Client: My target is the antirestriction protein ArdA from Paenibacillus flagellatus.

Its sequence, which may be one domain of the protein, is: MVEIKVYISNLAKYNDGELVGDWITLPTDSEILESFIEKILGEDDEYAIHDYEAFFSIYEFDNPYKLNELLQQLKSYDSRLIQSLFYNLSSLEDVLRVLGSGEYSCYYDMESMQDVGL

My starting design, a 93-residue minibinder, is: MSKKEKKRRAKAERRALIKTLFAIAEEAVEEIAAQGLSRAEKIVEIEAAMEELTERFFEFLKGFSPEIQAEYRENWEIRARIQRRRIEGKLLR

Here is the predicted structure of the unmutated complex.
Amino acid sequence: MVEIKVYISNLAKYNDGELVGDWITLPTDSEILESFIEKILGEDDEYAIHDYEAFFSIYEFDNPYKLNELLQQLKSYDSRLIQSLFYNLSSLEDVLRVLGSGEYSCYYDMESMQDVGL
Amino acid sequence: MSKKEKKRRAKAERRALIKTLFAIAEEAVEEIAAQGLSRAEKIVEIEAAMEELTERFFEFLKGFSPEIQAEYRENWEIRARIQRRRIEGKLLR
Repeated sequence: MVEIKVYISNLAKYNDGELVGDWITLPTDSEILESFIEKILGEDDEYAIHDYEAFFSIYEFDNPYKLNELLQQLKSYDSRLIQSLFYNLSSLEDVLRVLGSGEYSCYYDMESMQDVGL
Repeated sequence: MSKKEKKRRAKAERRALIKTLFAIAEEAVEEIAAQGLSRAEKIVEIEAAMEELTERFFEFLKGFSPEIQAEYRENWEIRARIQRRRIEGKLLR
């Protein structure tokens, strides 16, 4: 199972020199993520991802709702398979597409050939 | 100085400091981008840039009220990491 952490910042506060934000673990319930971001924003309307803990790069203006949705769909797959596919594809969307199509057997076969005696 | 005046001054000082931090970070991005470096070389230059950003920012910070100096020194690890992520996002994407 793949879990990541992102730090969501209130961007208006950050631009004014204040640090308003918090960490959340993804994937999570979409209503929980929405409430979390609403609490950070208060009356403001812009947020950004200012830090993360993940095996892939996450950029400041990436969409955390889309990221959460992708990770929800990846939830049932083995994390080693996900990371192996990511190493070859460099995109979570492409990883999910390949997993959904069933074409990942060639990547799994490559990994098995590296395991001498399997 | 009244509480209202202290609050206004602190807000103005924060804005000036964050503008300076952003300007130093953008200088680093422009300088590194102009060099035509490989990814590995950019990573090395980003580390050096973060050291220079810290030194220049703390020198600028000395001109501000003691309360603001303490606040920004206490939060520096967080602010520096955010700037590093922004620089990385502009140069390594």

Where does it sit?

Consultant: It covers target Y14 through L19 and an adjoining patch comprising strand residues H50, D51 and Y52 and loop residues Y59, E60 and D62. The site mixes aromatic rings with acidic groups. Binder helix 3 supplies most contacts, supported by helix 1. All structures and outcomes here are computed, with nothing measured in a lab. Each trial is compared with the reference, the best design so far, and only mutations that improve on it carry forward.

Client: Is R79F/Q83L a gain, a loss or neutral for binding?

Consultant: A large predicted loss. In the reference, binder R79 hydrogen-bonds to the backbone of target G17 and rests against L19, while binder Q83 hydrogen-bonds to target Y14. Neither new side chain can make such bonds, and the variant cannot be placed on the target with confidence. This trial doesn't separate the two mutations.

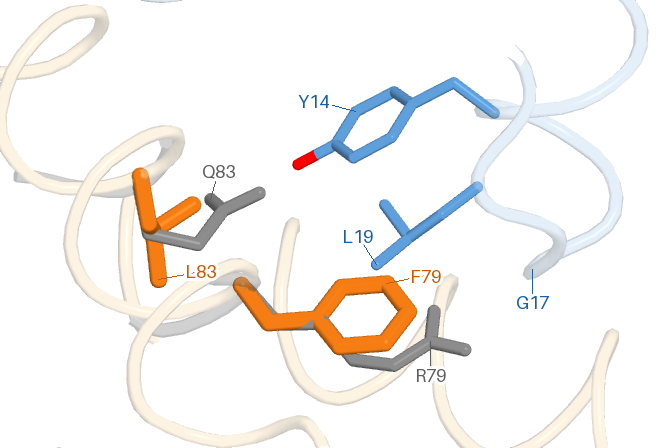
R79F/Q83L near target Y14, G17 and L19, with old side chains in gray, new ones in orange and target residues in blue. These views use one predicted model apiece and draw its polar contacts as dashes; the text goes by what most predictions agree on, which may be fewer bonds.

Client: Would you expect Q35R/N75R to loosen the binder's hold?

Consultant: Yes, the predicted hold is much looser, with no reliable bound arrangement. Binder Q35 has no consistent target contact, whereas N75 lies against target L19. A long, charged arginine may fit poorly beside that leucine, though Q35R could also contribute.

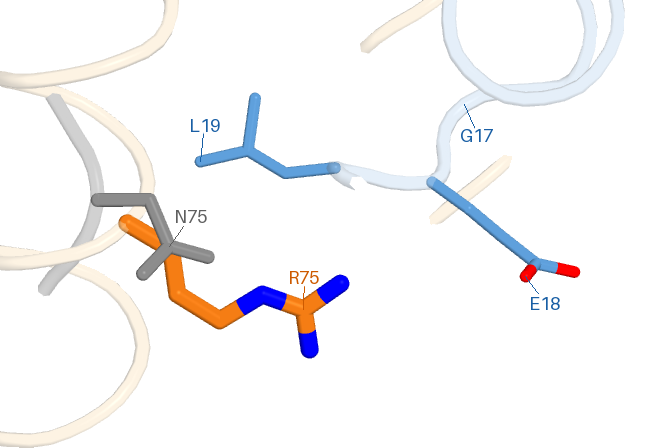
N75R beside target G17, E18 and L19.

Client: If R79V/R86Q were made, would binding suffer?

Consultant: Yes, it is predicted to suffer. Valine at binder position 79 gives up the contacts with target G17 and L19 and only grazes Y14. Binder R86 lies against target Y14 and forms a salt bridge with E60; glutamine keeps only the E60 contact, as a hydrogen bond. Either mutation could be responsible.

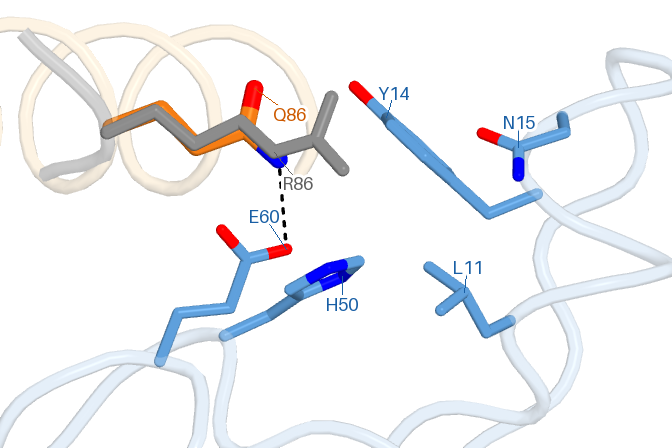
R86Q among target Y14, H50 and E60.

Client: Does R14Y/R85I weaken or strengthen the association?

Consultant: It greatly weakens the modelled association. Binder R14 sits against target G17, which the tyrosine hardly touches. Isoleucine at binder position 85 contacts target H50, Y52, Y59 and E60 but loses arginine's salt bridge to D51. Elsewhere, binder I18 picks up target N15, and binder Y72 loses its hydrogen bond to the target G17 backbone. Touching more residues need not make a better interface.

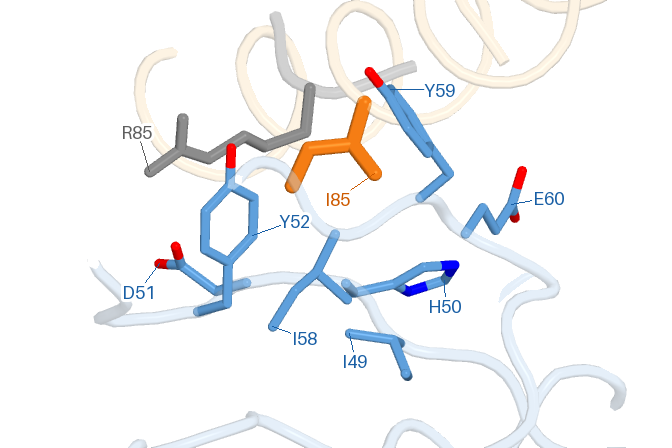
R85I with target H50, D51, Y52, Y59 and E60.

Client: How would you label R79K: gain, loss or neutral?

Consultant: A large loss in predicted binding, leaving no trustworthy placement. Lysine keeps the positive charge, so charge alone seems insufficient. Arginine's longer reach and flat guanidinium group may be what let it bond to the target G17 backbone while lying against L19.

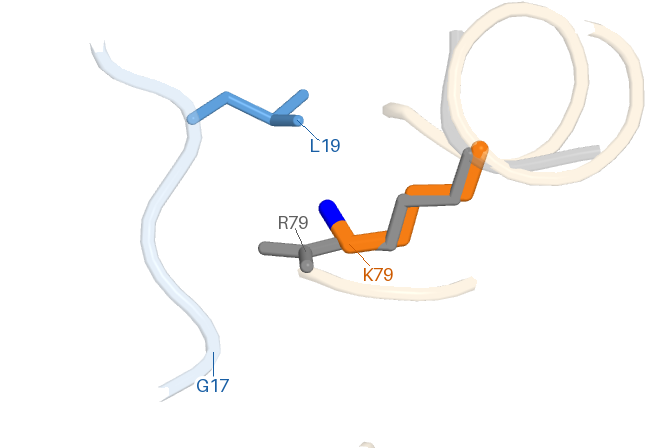
R79K next to target G17 and L19.

Client: Should I expect Q83V to loosen the hold?

Consultant: Yes, the computed hold loosens greatly. Valine cannot make glutamine's hydrogen bond to target Y14, but it is also shorter and branches near the backbone, which suits helices poorly. With the variant's placement uncertain, I can't pin the result on the missing bond.

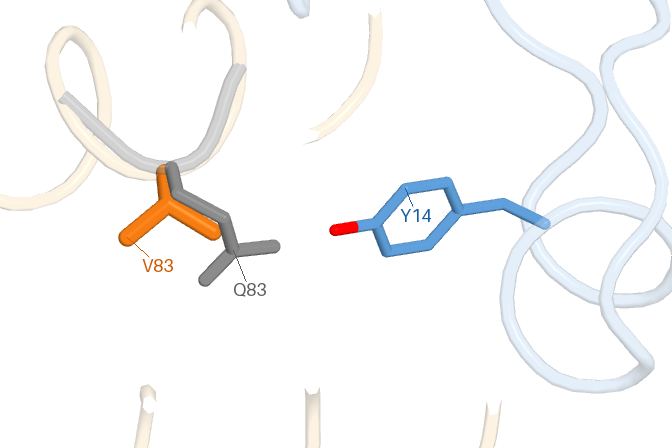
Q83V beside target Y14.

Client: Would binding suffer with Q83R/R93F?

Consultant: Yes, severely, according to the prediction, which finds no convincing complex. Binder Q83, a partner of target Y14, becomes larger and charged. The binder's terminal R93 contacts target Y59 and forms a salt bridge with D62, which phenylalanine cannot do. Their shares of the damage are unknown.

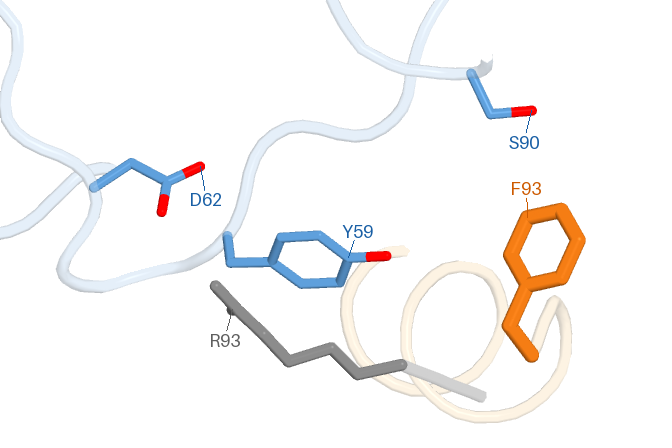
R93F near target Y59, D62 and S90, with the variant laid onto the earlier design's pose.

Client: Does R14Y alone weaken or strengthen the association?

Consultant: It sharply weakens the predicted association. The new tyrosine only brushes target G17. Binder R79 gains contact with target G17 and binder R85 bonds to target Y52, but the binder loses R15's salt bridge to target D16, Y72's bond to target G17 and N75's contact with target L19. The ring appears to disturb how the binder sits along this whole stretch.

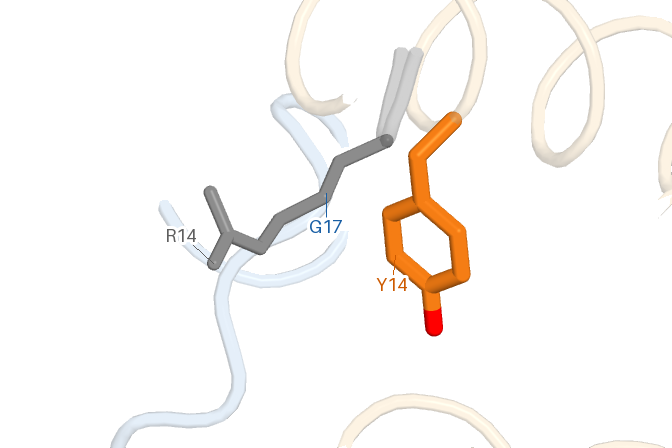
R14Y at target G17, with the old binder laid onto the new pose.

Client: Gain, loss or neutral for N75I?

Consultant: A predicted loss. Isoleucine lies against target L19 just as asparagine does, while binder R81 loses its packing against target D51. Pairing a hydrophobic side chain with leucine sounds attractive, and the local contacts don't explain why it fares worse.

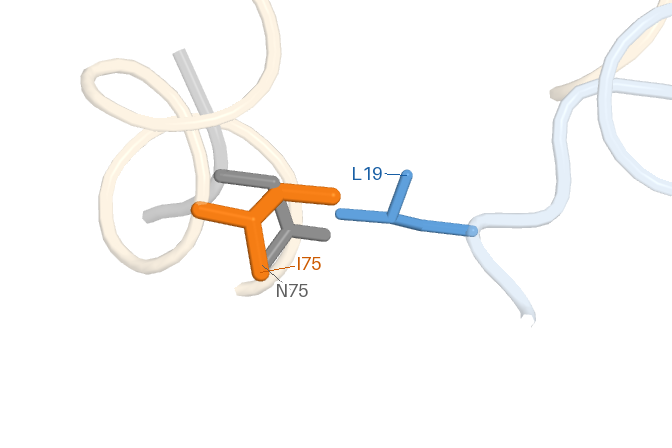
N75I beside target L19.

Client: Would R81Y loosen the hold?

Consultant: Yes, the modelled hold loosens. Tyrosine rests against target H50 and D51 but cannot keep arginine's salt bridge to D51. Binder R85 gains a bond to the target I58 backbone, apparently too little to make up for the lost charge pair.

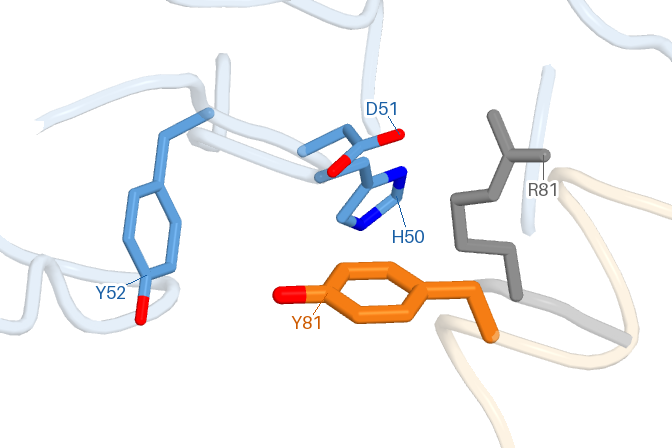
R81Y with target H50, D51 and Y52.

Client: If R86M were made, would binding suffer?

Consultant: No, predicted binding actually improves, and this variant becomes the reference. Arginine's packing against target Y14 and salt bridge to E60 give way to only faint contact with both. The contacts don't explain the gain, but they show that a design can give up a salt bridge and still come out ahead.

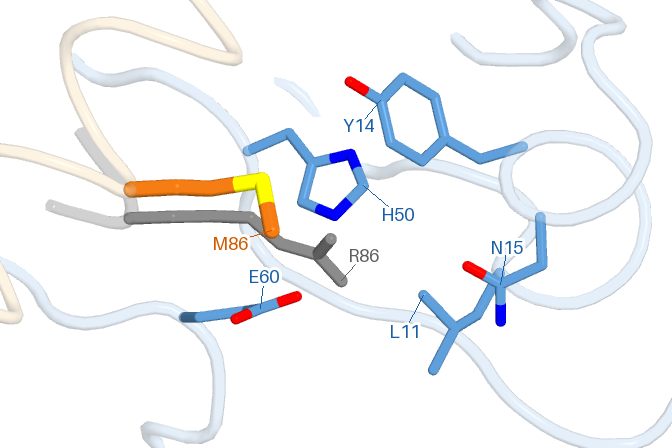
R86M among target Y14, H50 and E60.

Client: Does adding I78Q weaken or strengthen the association?

Consultant: It strengthens the computed association, so I78Q joins R86M in the reference. Isoleucine here lies against target Y7 and L19. Glutamine keeps both contacts and adds a hydrogen bond to Y7, which plausibly accounts for the gain, since an amide suits a tyrosine hydroxyl. Binder R85 also gains a bond to target Y52, while binder R81 loses packing against target D51.

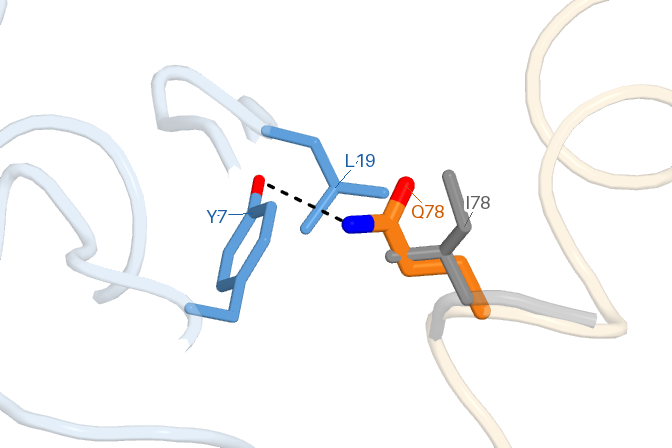
I78Q beside target Y7 and L19.

Client: Is F22E/M86K a gain, a loss or neutral?

Consultant: A predicted gain, and the reference now carries F22E, I78Q and K86. Binder F22 lies against target Y14; glutamate keeps that contact and adds a hydrogen bond. Binder M86, in the outgoing reference, contacts target H50 and E60. Lysine retains those, forms a salt bridge with E60, and both touches and bonds to Y14. Binder R81 regains its packing, while binder R85 loses its recent bond to target Y52. Polar partners around target Y14 may help, but neither mutation can take the credit alone.

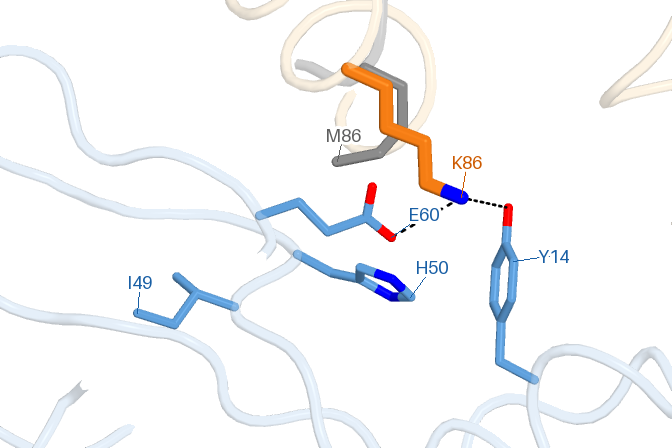
M86K with target Y14, I49, H50 and E60.

Client: Would you expect E22N/I87M to loosen the hold?

Consultant: No, the predicted hold is about the same, so the reference stays. Asparagine at binder position 22 loses packing against target Y14 but still bonds to it, suggesting that a negative charge isn't required. Binder position 87 has no lasting target contact either way, and binder K86 loses touch with target H50.

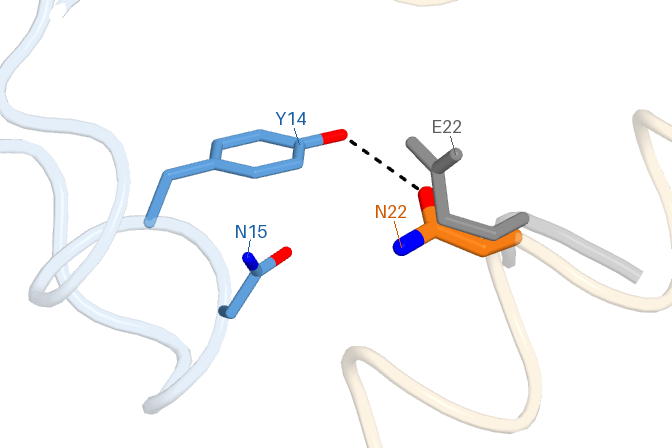
E22N near target Y14 and N15.

Client: Would binding suffer with E88L?

Consultant: No, it is expected to hold steady. Binder E88 only skims target Y52, and leucine has no consistent partner, as befits a position at the rim. Binder R85 gains a bond to target Y52, while binder Q78 and R81 lose packing against target Y7 and D51, respectively.

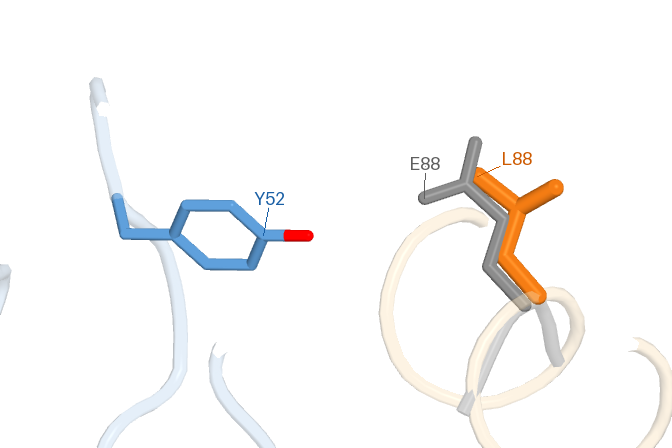
E88L near target Y52.

Client: Does R15N/I82H weaken or strengthen the association?

Consultant: It weakens it in the prediction. Asparagine at binder position 15 loses the salt bridge to target D16 and scarcely reaches it. Histidine at 82 keeps isoleucine's contacts with target Y14 and H50, adding bonds to Y14 and the H50 backbone. However, binder K86 loses its bond to target Y14, contact with H50 and salt bridge to E60. Histidine may compete with lysine for partners, though R15N could equally be at fault.

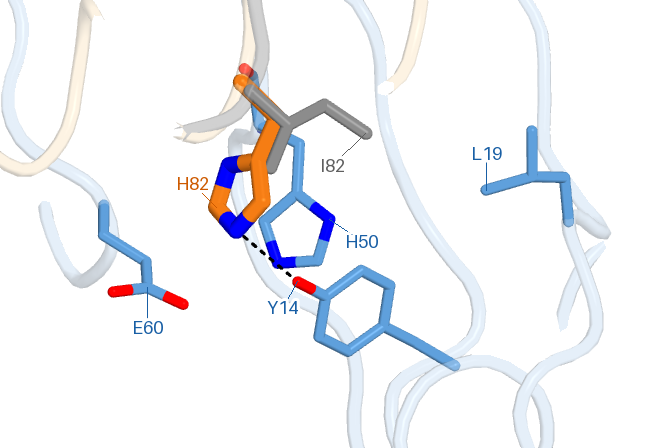
I82H among target Y14, L19, H50 and E60.

Client: Which label fits R85Y: gain, loss or neutral?

Consultant: Neutral for predicted binding. Binder R85 forms a salt bridge with target D51 and bonds to the Y52 backbone. Tyrosine instead bonds to the backbones of target I49, I58, Y59 and E60, nestling against those residues, H50 and Y52. Meanwhile, binder Q78 loses packing against target Y7, and binder K86 loses its bond to target Y14 and contact with H50. Gains and losses may cancel.

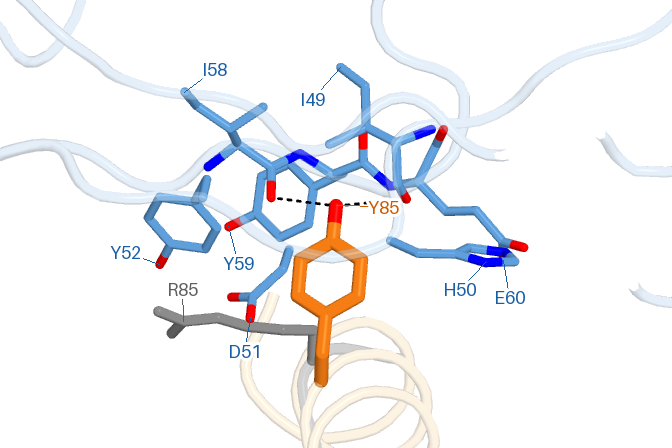
R85Y with target I49 through Y52 and I58 through E60.

Client: Would Y72I loosen the hold?

Consultant: No, the modelled hold is essentially unchanged. Binder Y72 bonds to the target G17 backbone, whereas isoleucine makes no stable contact, and binder R81 loses packing against target D51. The tyrosine's bond seems dispensable in this reference.

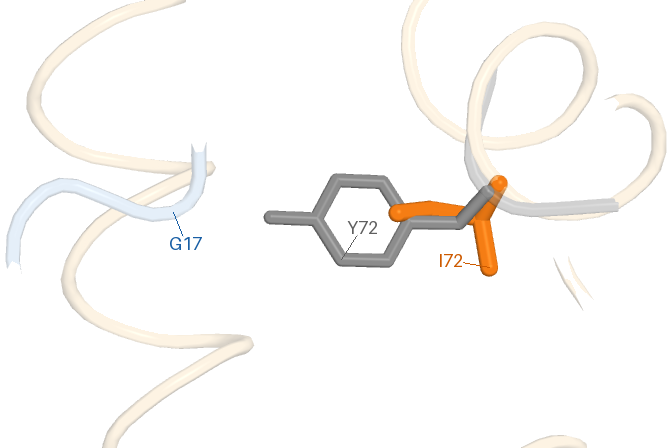
Y72I near target G17.

Client: If Q83L were made alone, would binding suffer?

Consultant: No, predicted binding holds steady, and the reference stays. Leucine only grazes target Y14, which loses its hydrogen bonds from binder positions 83 and 86; binder R81 also loses packing against target D51. Glutamine's bond therefore looks optional here. The contrast with Q83V might reflect leucine's better fit in a helix or support from binder E22, since both the side chain and the reference differ.

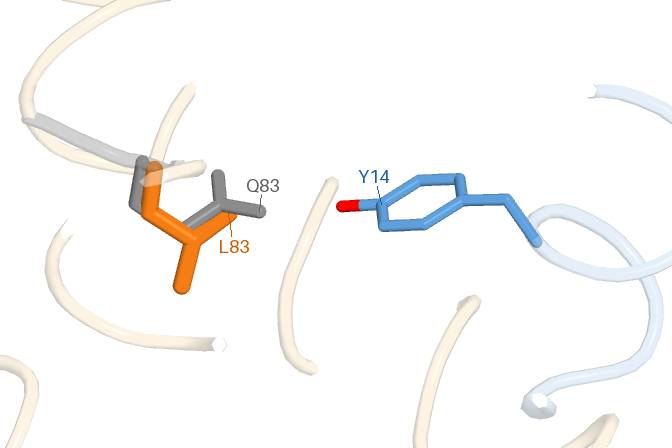
Q83L beside target Y14.

Client: Which design is best overall?

Consultant: The one carrying F22E/I78Q/R86K relative to the start, with position 86 reached by way of methionine. Its predicted binding is far better than the starting design's, and its interface is modelled with confidence.

Its sequence is: MSKKEKKRRAKAERRALIKTLEAIAEEAVEEIAAQGLSRAEKIVEIEAAMEELTERFFEFLKGFSPEIQAEYRENWEQRARIQRRKIEGKLLR

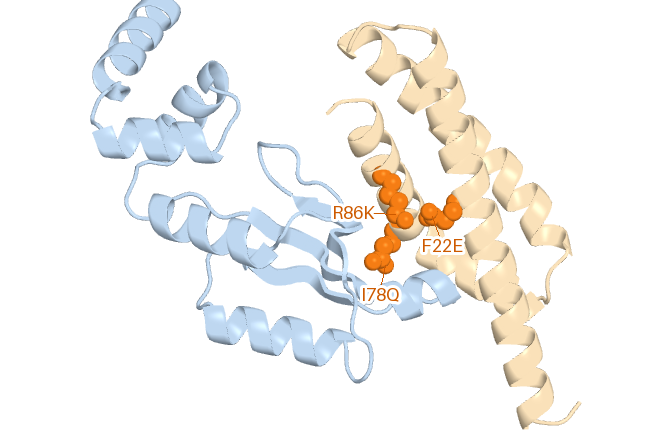
The final complex, with the target in pale blue, the binder in pale orange and the side chains changed by F22E/I78Q/R86K as orange spheres.

Client: What does this target want from a binder?

Consultant: The predictions favor side chains that both pack against the target's tyrosines and hydrogen-bond to them. Binder Q78 does this for target Y7. Binder E22 and K86, which arrive together, do it for target Y14, with the lysine also pairing with target E60. Asparagine appears acceptable at binder position 22.

They also favor keeping binder arginines at 14 and 79, by target G17, and at 81, opposite target D51, along with asparagine at 75 against target L19. Binder R15 and I82 are best kept, though the evidence covers them only as a pair. There is more freedom at binder positions 72, 87 and 88, and the improved design tolerates tyrosine at 85 or leucine at 83.

On the binder, the predictions argue against tyrosine at 14 or 81, isoleucine at 75, valine at 83, and even the conservative swap to lysine at 79. They favor new contacts that leave the main neighboring interactions intact, so judge each mutation by what it displaces as well as what it adds.